The starting design was a 113-residue nanobody that sat against a helical face of its target, a YCII-related domain-containing protein from an unclassified Blastococcus. It engaged that face with all three complementarity-determining regions (CDRs) and a little of its framework. The structures and the changes in binding described here all came from computation, not from measurement.

Target: MAHYAVIWQYTEDQQVLNDAKAAHGVYLRELVSRGKIREAGPWQDGSGALLIFDVGDETELKALLEEDPYTSQGVVRQEQIFPWKVVIGPLAP

Starting nanobody: DVQLQASGGGSVQAGGSLRLSCVASQNVLLFSVMGWYRQVPGSQRERVALIGRRVIDYAGSVEGRFTISRDNAKNSIYLQMNNLKPEDSAVYYCRAFRGEVYWGQGTQVTVSS

In silico complex, binder last:
């Protein structure tokens, strides 16, 4: 019941990215179907991504991030997590 | 320690069917994603089919002919391969994701004209 903004910077190794991409997509679609991710997508230049989570707390968030194939395969070079309050927009209470 | 055992490969004529099995040493629901990849000598492994808890993904070249499924009681995933073509000939590998990436040993599929 808390929102988190997660910002990723990806590896520059395109082979690593391409090898993990489909499994990552399956995982994210699973999380969306469970209401855990509200939005997710890469930057337009493909260098990283923004993911918006709706989870119970940061402990749950970190567990979900650890299970992502991108984490398993070393795609994520840098990860920033921001607790986030939704004030305006379709996600606002 | 996670172990994956793939089996069910063999030789068939074009148009035939095979069913691959992958048995995990742990509950298959503990993996975020599992699936099948294949490799022809001299090429990189390519995705064939992936399964999460409910989401399924197929490579375009096998869509409509292959079906991935899971049996939780047997800690297994399966790949039912129908209407096989010579270009489906490859070594097929089971793969799983949970904190780390795990591969099974390959099983050879050979489809003759």
């Amino acid at each position: 019941m808390a929102h988190y903004a997660v910002i990723w910077q990806y590896t520059e190794d395109q082979q690593v990215l391409n090898d993990a991409k489909a499994a990552h997509g399956v995982y994210l679609r699973e999380l969306v179907s469970r209401g855990k991710i509200r939005e997710a997508g890469p930057w337009q230049d493909g260098s990283g991504a923004l993911l918006i989570f709706d989870v119970g707390d940061e402990t749950e968030l970190k567990a979900l991030l650890e299970e992502d194939p991108y984490t398993s395969q070393g795609v994520v070079r840098q990860e920033q997590i921001f607790p986030w309050k939704v004030v305006i927009g379709p996600l606002a209470p | 320690d996670v172990q994956l055992q793939a089996s069910g490969g063999g030789s068939v004529q074009a148009g035939g069917s095979l069913r691959l099995s992958c048995v995990a040493s742990q509950n298959v629901l503990l993996f975020s994603v599992m699936g099948w990849y294949r490799q022809v000598p001299g090429s990189q492994r390519e995705r064939v089919a992936l399964i999460g808890r409910r989401v399924i993904d197929y490579a375009g070249s096998v869509e409509g002919r292959f079906t991935i499924s899971r049996d939780n009681a047997k800690n297994s995933i399966y790949l039912q391969m129908n209407n096989l073509k010579p270009e489906d000939s490859a070594v097929y590998y089971c793969r799983a994701f949970r904190g780390e990436v795990y591969w099974g040993q390959g099983t050879q599929v050979t489809v003759s004209s």

Residues are numbered sequentially along each chain, not by an antibody scheme. In CDR1, Ser32 lay against target Tyr27 and Glu67, and Val33 against target Ala23, Val26 and Tyr27. Framework Arg47 and CDR2 Leu50 met target Ala22, while Val55 and Asp57, also in CDR2, reached the area around target Val26, Arg29 and Glu30. In CDR3, Arg95 paired with target Asp19, and Phe97 and Val101 together covered target Pro69, Ser72 and Gln73. Each trial made one mutation in the running best, which was initially this design.

The first trial, V33L in CDR1, gave a far poorer predicted binder. Valine had fitted against target Ala23, Val26 and Tyr27, but with leucine the nanobody could not be placed reliably. Leucine is longer and branches farther from the backbone, so shape probably mattered here as well as hydrophobicity.

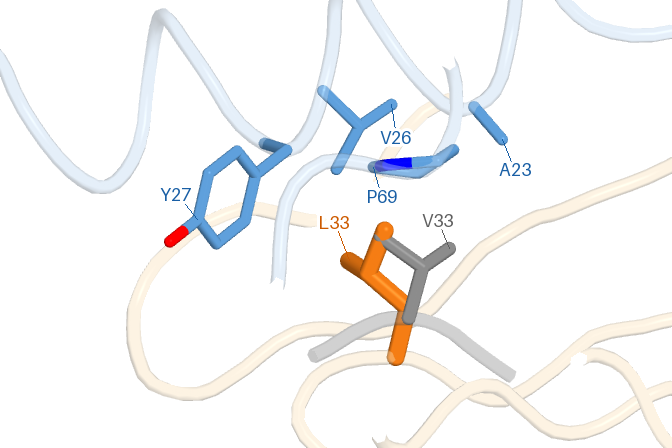
V33L is shown beside target Ala23, Val26, Tyr27 and Pro69, with the old side chain in gray, the new one in orange and the target's residues in blue. Dashes in these pictures mark polar contacts in a single prediction; only those that persist from model to model count as bonds in the text.

G52Y, in CDR2, also made the nanobody a much poorer predicted binder. The glycine had only grazed target Val26 and Glu30, and the tyrosine variant yielded no trustworthy complex. The space beside the helix may have been too small for a ring.

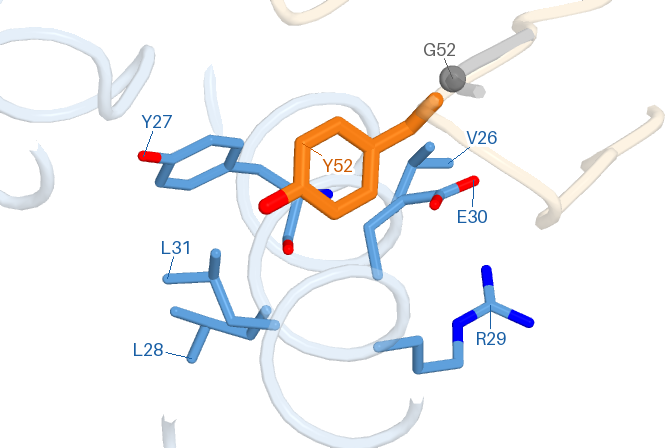
G52Y is overlaid on the earlier design's pose, beside target Val26 through Leu31.

A far poorer predicted binder likewise came from V55I in CDR2. Val55 had rested on target Val26, Arg29 and Glu30, with a hydrogen bond from its backbone to Glu30. The variant's position on the target was uncertain, leaving no contacts to explain why one added carbon cost so much.

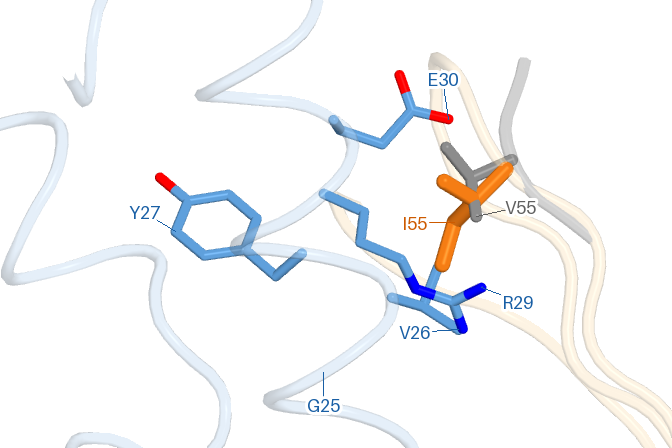
V55I is overlaid on the earlier design's pose, near target Val26, Arg29 and Glu30.

With F97T in CDR3, the design was a much poorer predicted binder. The phenylalanine ring had spanned target Ala23, Pro69 and Gln73, and without it no dependable arrangement emerged. Threonine was presumably too short to bridge those parts of the site.

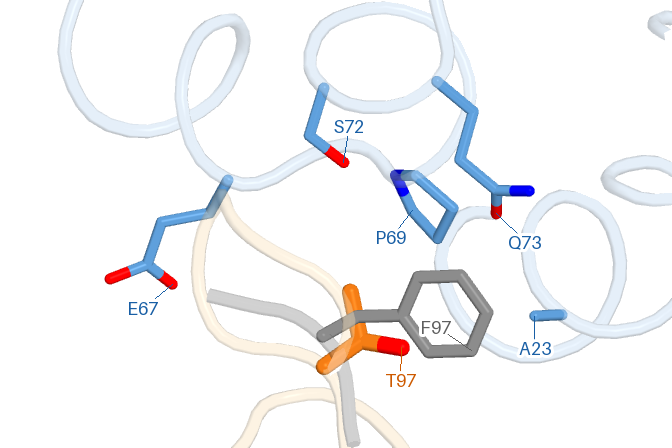
F97T is shown with target Ala23, Glu67, Pro69, Ser72 and Gln73.

E100N, also in CDR3, produced a better predicted binder and became the running best. Both glutamate and asparagine merely brushed target Ser72, so direct contacts did not explain the gain. Removing a negative charge may have helped near a surface bearing target Glu66 and Glu67.

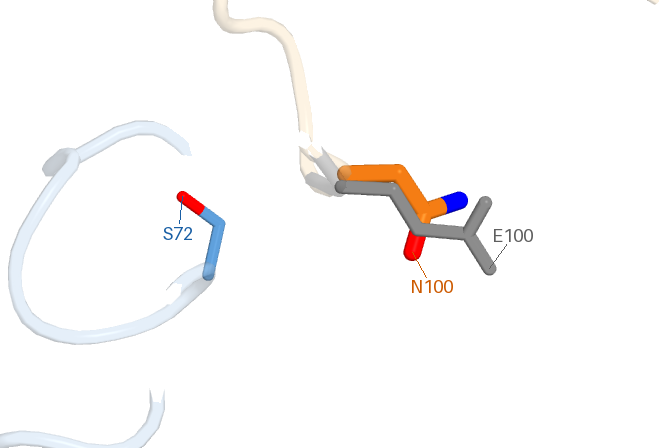
E100N is shown beside target Ser72.

Next, G52A gave a better predicted binder and was carried forward with E100N. Where glycine had hardly reached target Val26 and Glu30, alanine settled against Glu30. Its methyl group seemed to fill a small gap without needing the room that tyrosine would.

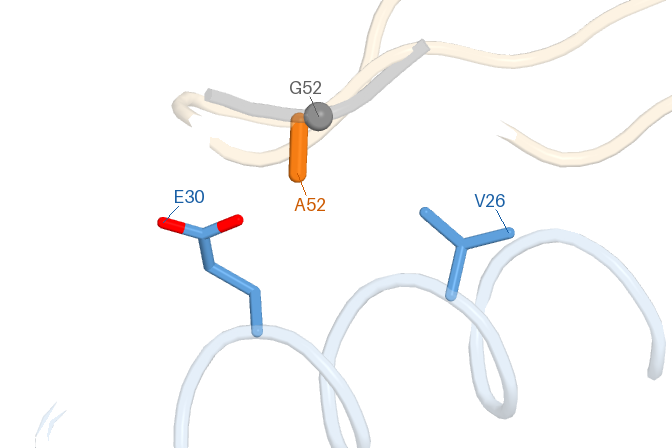
G52A is shown with target Val26 and Glu30.

The V55F variant was a poorer predicted binder than this new running best. Phenylalanine still met target Arg29 and Glu30 and reached target Ser33, but it gave up target Val26 and the backbone hydrogen bond to Glu30. Binder Val33 and Ala52 also lost packing, suggesting that the ring disturbed the neighboring fit.

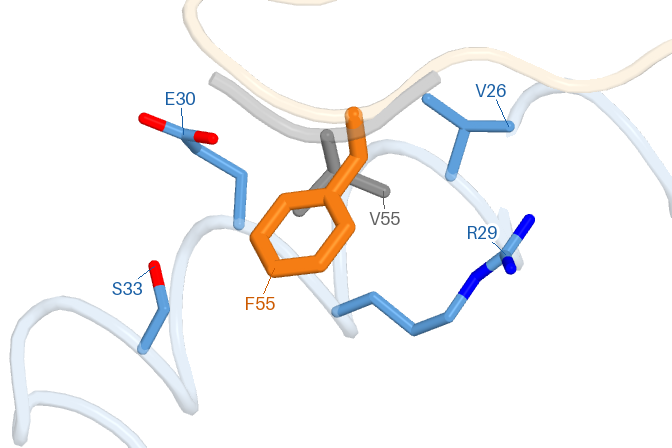
V55F is shown with target Val26, Arg29, Glu30 and Ser33.

V55Y led to a poorer predicted binder too. Tyrosine made the same exchange of target Val26 for target Ser33 and lost the same hydrogen bond, while binder Val33 and Leu50 came away from Val26. Binder Gln44 gained a hydrogen bond to target Gln15, and binder Arg53 no longer lay near the like-charged target Arg34, but these changes apparently did not compensate.

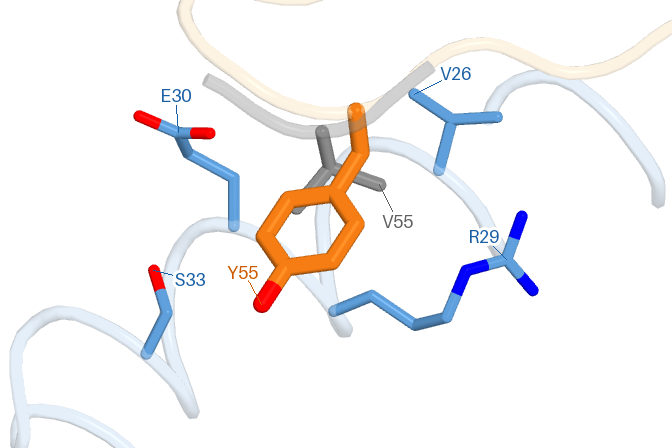
V55Y is shown with target Val26, Arg29, Glu30 and Ser33.

D57N, in CDR2, resulted in a poorer predicted binder. Asparagine kept the contact with target Val26 but, being neutral, could not keep aspartate's salt bridge to target Arg29. Elsewhere, the backbone of binder Gly99 gained a hydrogen bond to target Glu67, and binder Arg95 lost one to the backbone of target Asp19. Since aspartate and asparagine are similar in size, the missing charge was the likeliest cause.

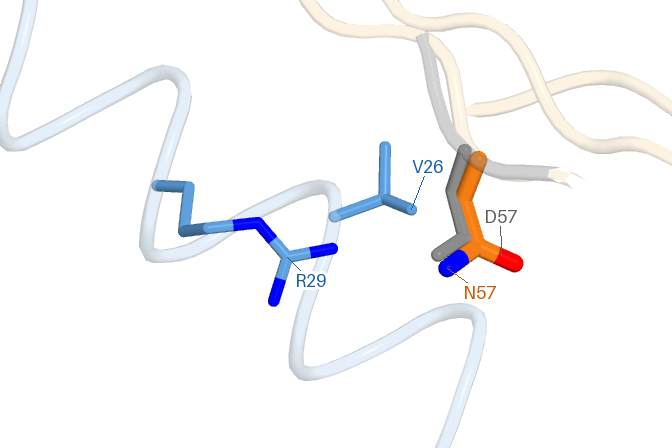
D57N is shown with target Val26 and Arg29.

After A52F, the nanobody was a far poorer predicted binder. Phenylalanine retained alanine's contact with target Glu30 and added target Tyr27, but binder Ser32 lost its hold on target Tyr27 and Glu67, hydrogen bond included. The ring appeared to find room at the expense of CDR1, consistent with a position suited to a small residue.

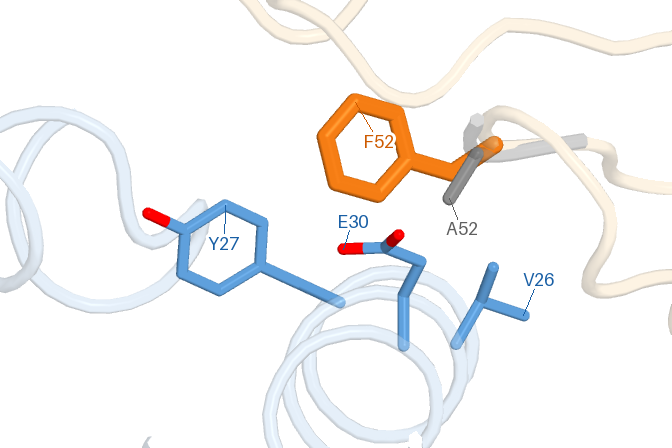
A52F is shown with target Val26, Tyr27 and Glu30.

R95S, in CDR3, left predicted binding about the same and was not kept. Arginine had formed a salt bridge with target Asp19 and hydrogen bonds to that residue's backbone and to target Gln73, whereas serine made no lasting contact. Binder Phe97 and Val101 also lost some packing. However, binder Tyr37 took up a hydrogen bond to the Asp19 backbone and binder Arg45 supplied a new salt bridge to Asp19, which may have offset the losses.

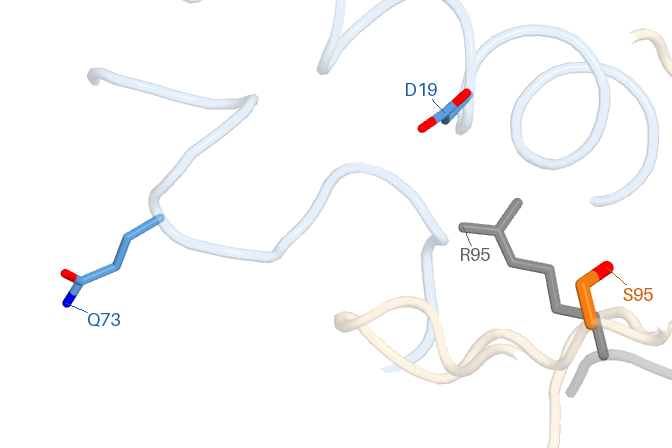
R95S is shown with target Asp19 and Gln73.

F97K made a much poorer predicted binder. The ring that had covered target Ala23, Pro69 and Gln73 was gone, and the complex could not be modelled with confidence. Lysine has length, but its flexible, charged chain was probably no substitute for a broad aromatic face.

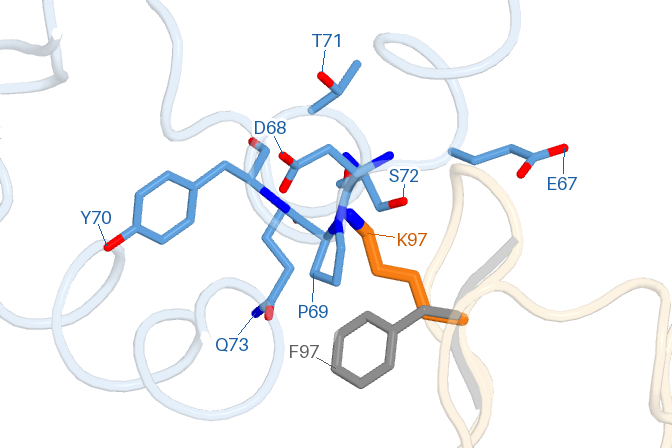
F97K is overlaid on the earlier design's pose, beside target Glu67 through Gln73.

The trial of G99P in CDR3 returned a poorer predicted binder. Glycine had lightly touched target Glu66 and Ser72; proline skimmed only Ser72, and binder Val33 lost contact with target Val26. Proline restricts the backbone and lacks an amide hydrogen, and either feature could have hindered the loop.

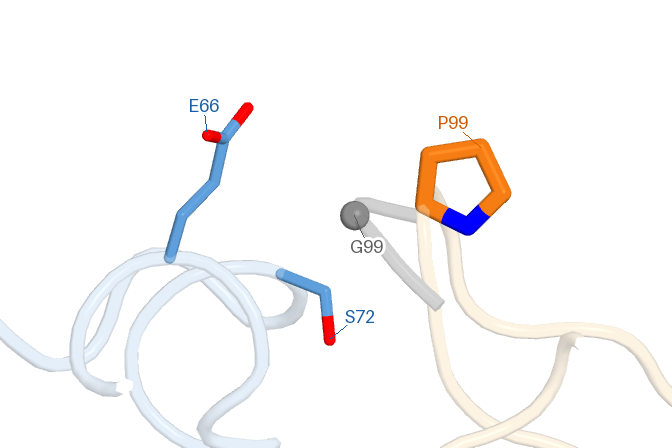
G99P is shown with target Glu66 and Ser72.

F97Y yielded a better predicted binder and joined G52A and E100N in the running best. Tyrosine preserved the ring's contacts with target Ala23, Pro69 and Gln73, added target Ser72, and formed a hydrogen bond to Gln73. The backbone of binder Gly99 also gained hydrogen bonds to target Glu67 and Ser72, although binder Val101 left Ser72 and binder Arg95 lost its bond to the backbone of target Asp19. The benefit plausibly came from adding polar contacts while retaining aromatic packing.

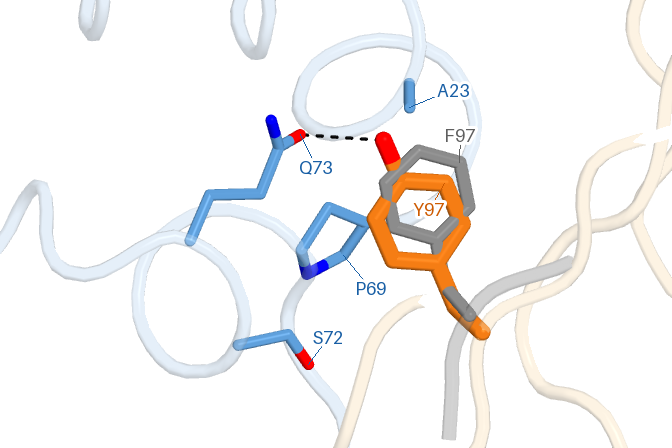
F97Y is shown with target Ala23, Pro69, Ser72 and Gln73.

Against that design, the V33A variant was a far poorer predicted binder. Valine had by then been resting on target Val26 and Tyr27, and the alanine variant found no convincing placement. A lone methyl group probably could not fill the space against this hydrophobic patch.

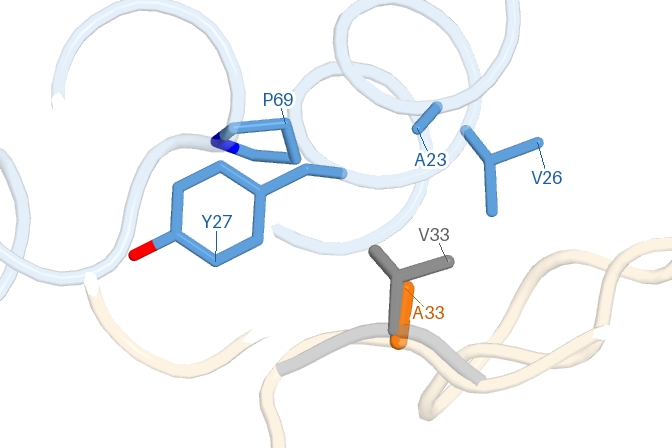
V33A is overlaid on the earlier design's pose, near target Ala23, Val26, Tyr27 and Pro69.

V33M also gave a much poorer predicted binder. Methionine reached target Ala23 as well as Val26 and Tyr27, and binder Arg54 gained a hydrogen bond to the backbone of target Ser33. Yet binder Ser32 lost its packing and hydrogen bond with target Glu67, and binder Tyr97 parted from target Ser72. The longer side chain may have shifted the nanobody away from that side of the site.

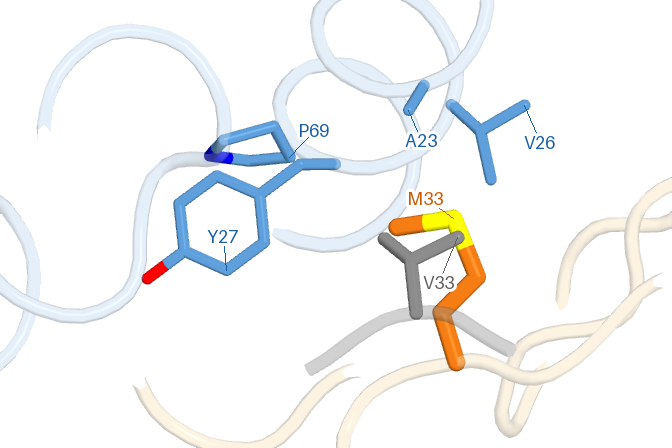
V33M is shown with target Ala23, Val26, Tyr27 and Pro69.

V33L, repeated on the current running best, again produced a far poorer predicted binder. This time its contacts could be read: leucine kept target Val26 but traded Tyr27 for Ala23. Binder Arg54 gained contacts with target Glu30 and Ser33, while binder Tyr97 and Gly99 lost theirs with target Ser72. As with methionine, extra bulk seemed to favor CDR2 contacts at a cost across the interface.

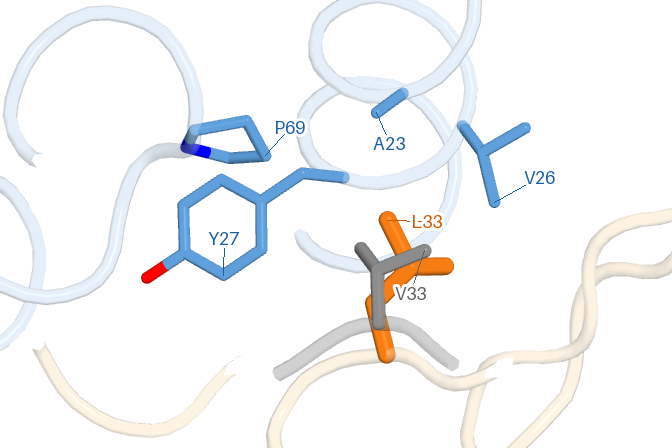
V33L is shown with target Ala23, Val26, Tyr27 and Pro69.

When V55I was repeated, the variant was about as good a predicted binder as the running best, which was retained. Isoleucine reproduced valine's packing against target Val26, Arg29 and Glu30, along with the backbone hydrogen bond. The contrast with the earlier trial suggested that tolerance of this mutation depended on the rest of the design.

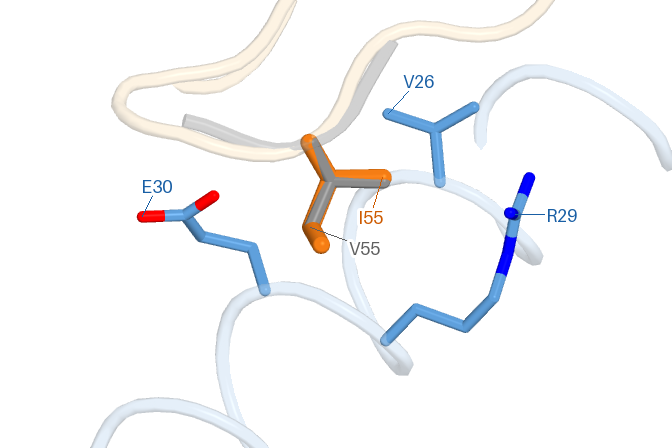
V55I is shown with target Val26, Arg29 and Glu30.

Y97V left a far poorer predicted binder. Valine touched only target Pro69, abandoning tyrosine's contacts with target Ala23, Ser72 and Gln73, and binder Arg95 lost its salt bridge to target Asp19. Hydrophobicity without the breadth of a ring was apparently insufficient.

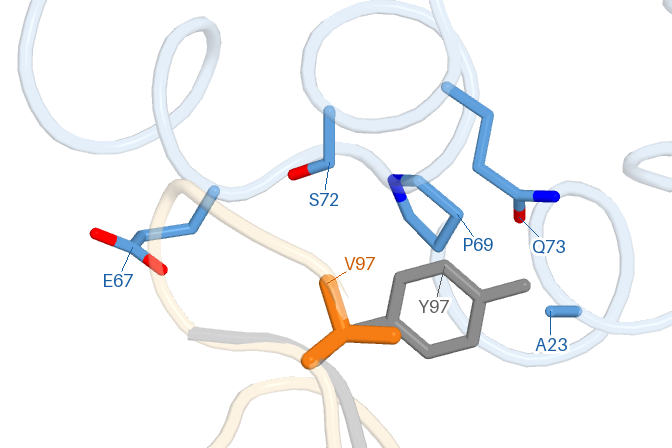
Y97V is shown with target Ala23, Glu67, Pro69, Ser72 and Gln73.

The best design overall combined G52A, F97Y and E100N. It was a far better predicted binder than the starting nanobody, and its interface was modelled with confidence.

Final nanobody: DVQLQASGGGSVQAGGSLRLSCVASQNVLLFSVMGWYRQVPGSQRERVALIARRVIDYAGSVEGRFTISRDNAKNSIYLQMNNLKPEDSAVYYCRAYRGNVYWGQGTQVTVSS

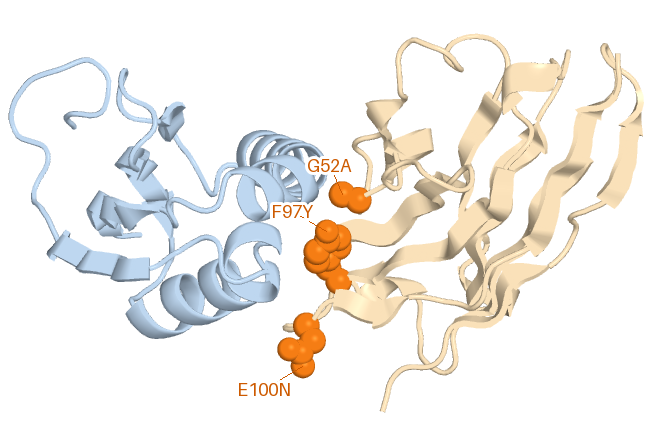
The whole final complex is shown with the target in pale blue, the binder in pale orange and the side chains from G52A, F97Y and E100N as orange spheres.

The predictions favored a binder that fitted closely along the target helix from Ala23 to Glu30 while also holding the region from Glu67 to Gln73. Binder position 97 linked these surfaces and called for an aromatic ring, preferably tyrosine; threonine, lysine and valine were all heavily penalized. Position 33 favored valine against target Val26 and Tyr27, with both smaller and longer replacements faring much worse. Position 52 did best with alanine and badly with rings. At position 55, valine suited the site, isoleucine matched it only in the improved design, and aromatic residues were disfavored.

Around this core, the predictions favored a negative charge at binder position 57 opposite target Arg29, glycine over proline at 99, and asparagine over glutamate at 100. Binder Arg95 could give way to serine with little predicted effect. The main thing to avoid was added bulk that won a local contact while disrupting others, such as those between binder Ser32 and target Glu67 or between CDR3 and target Ser72.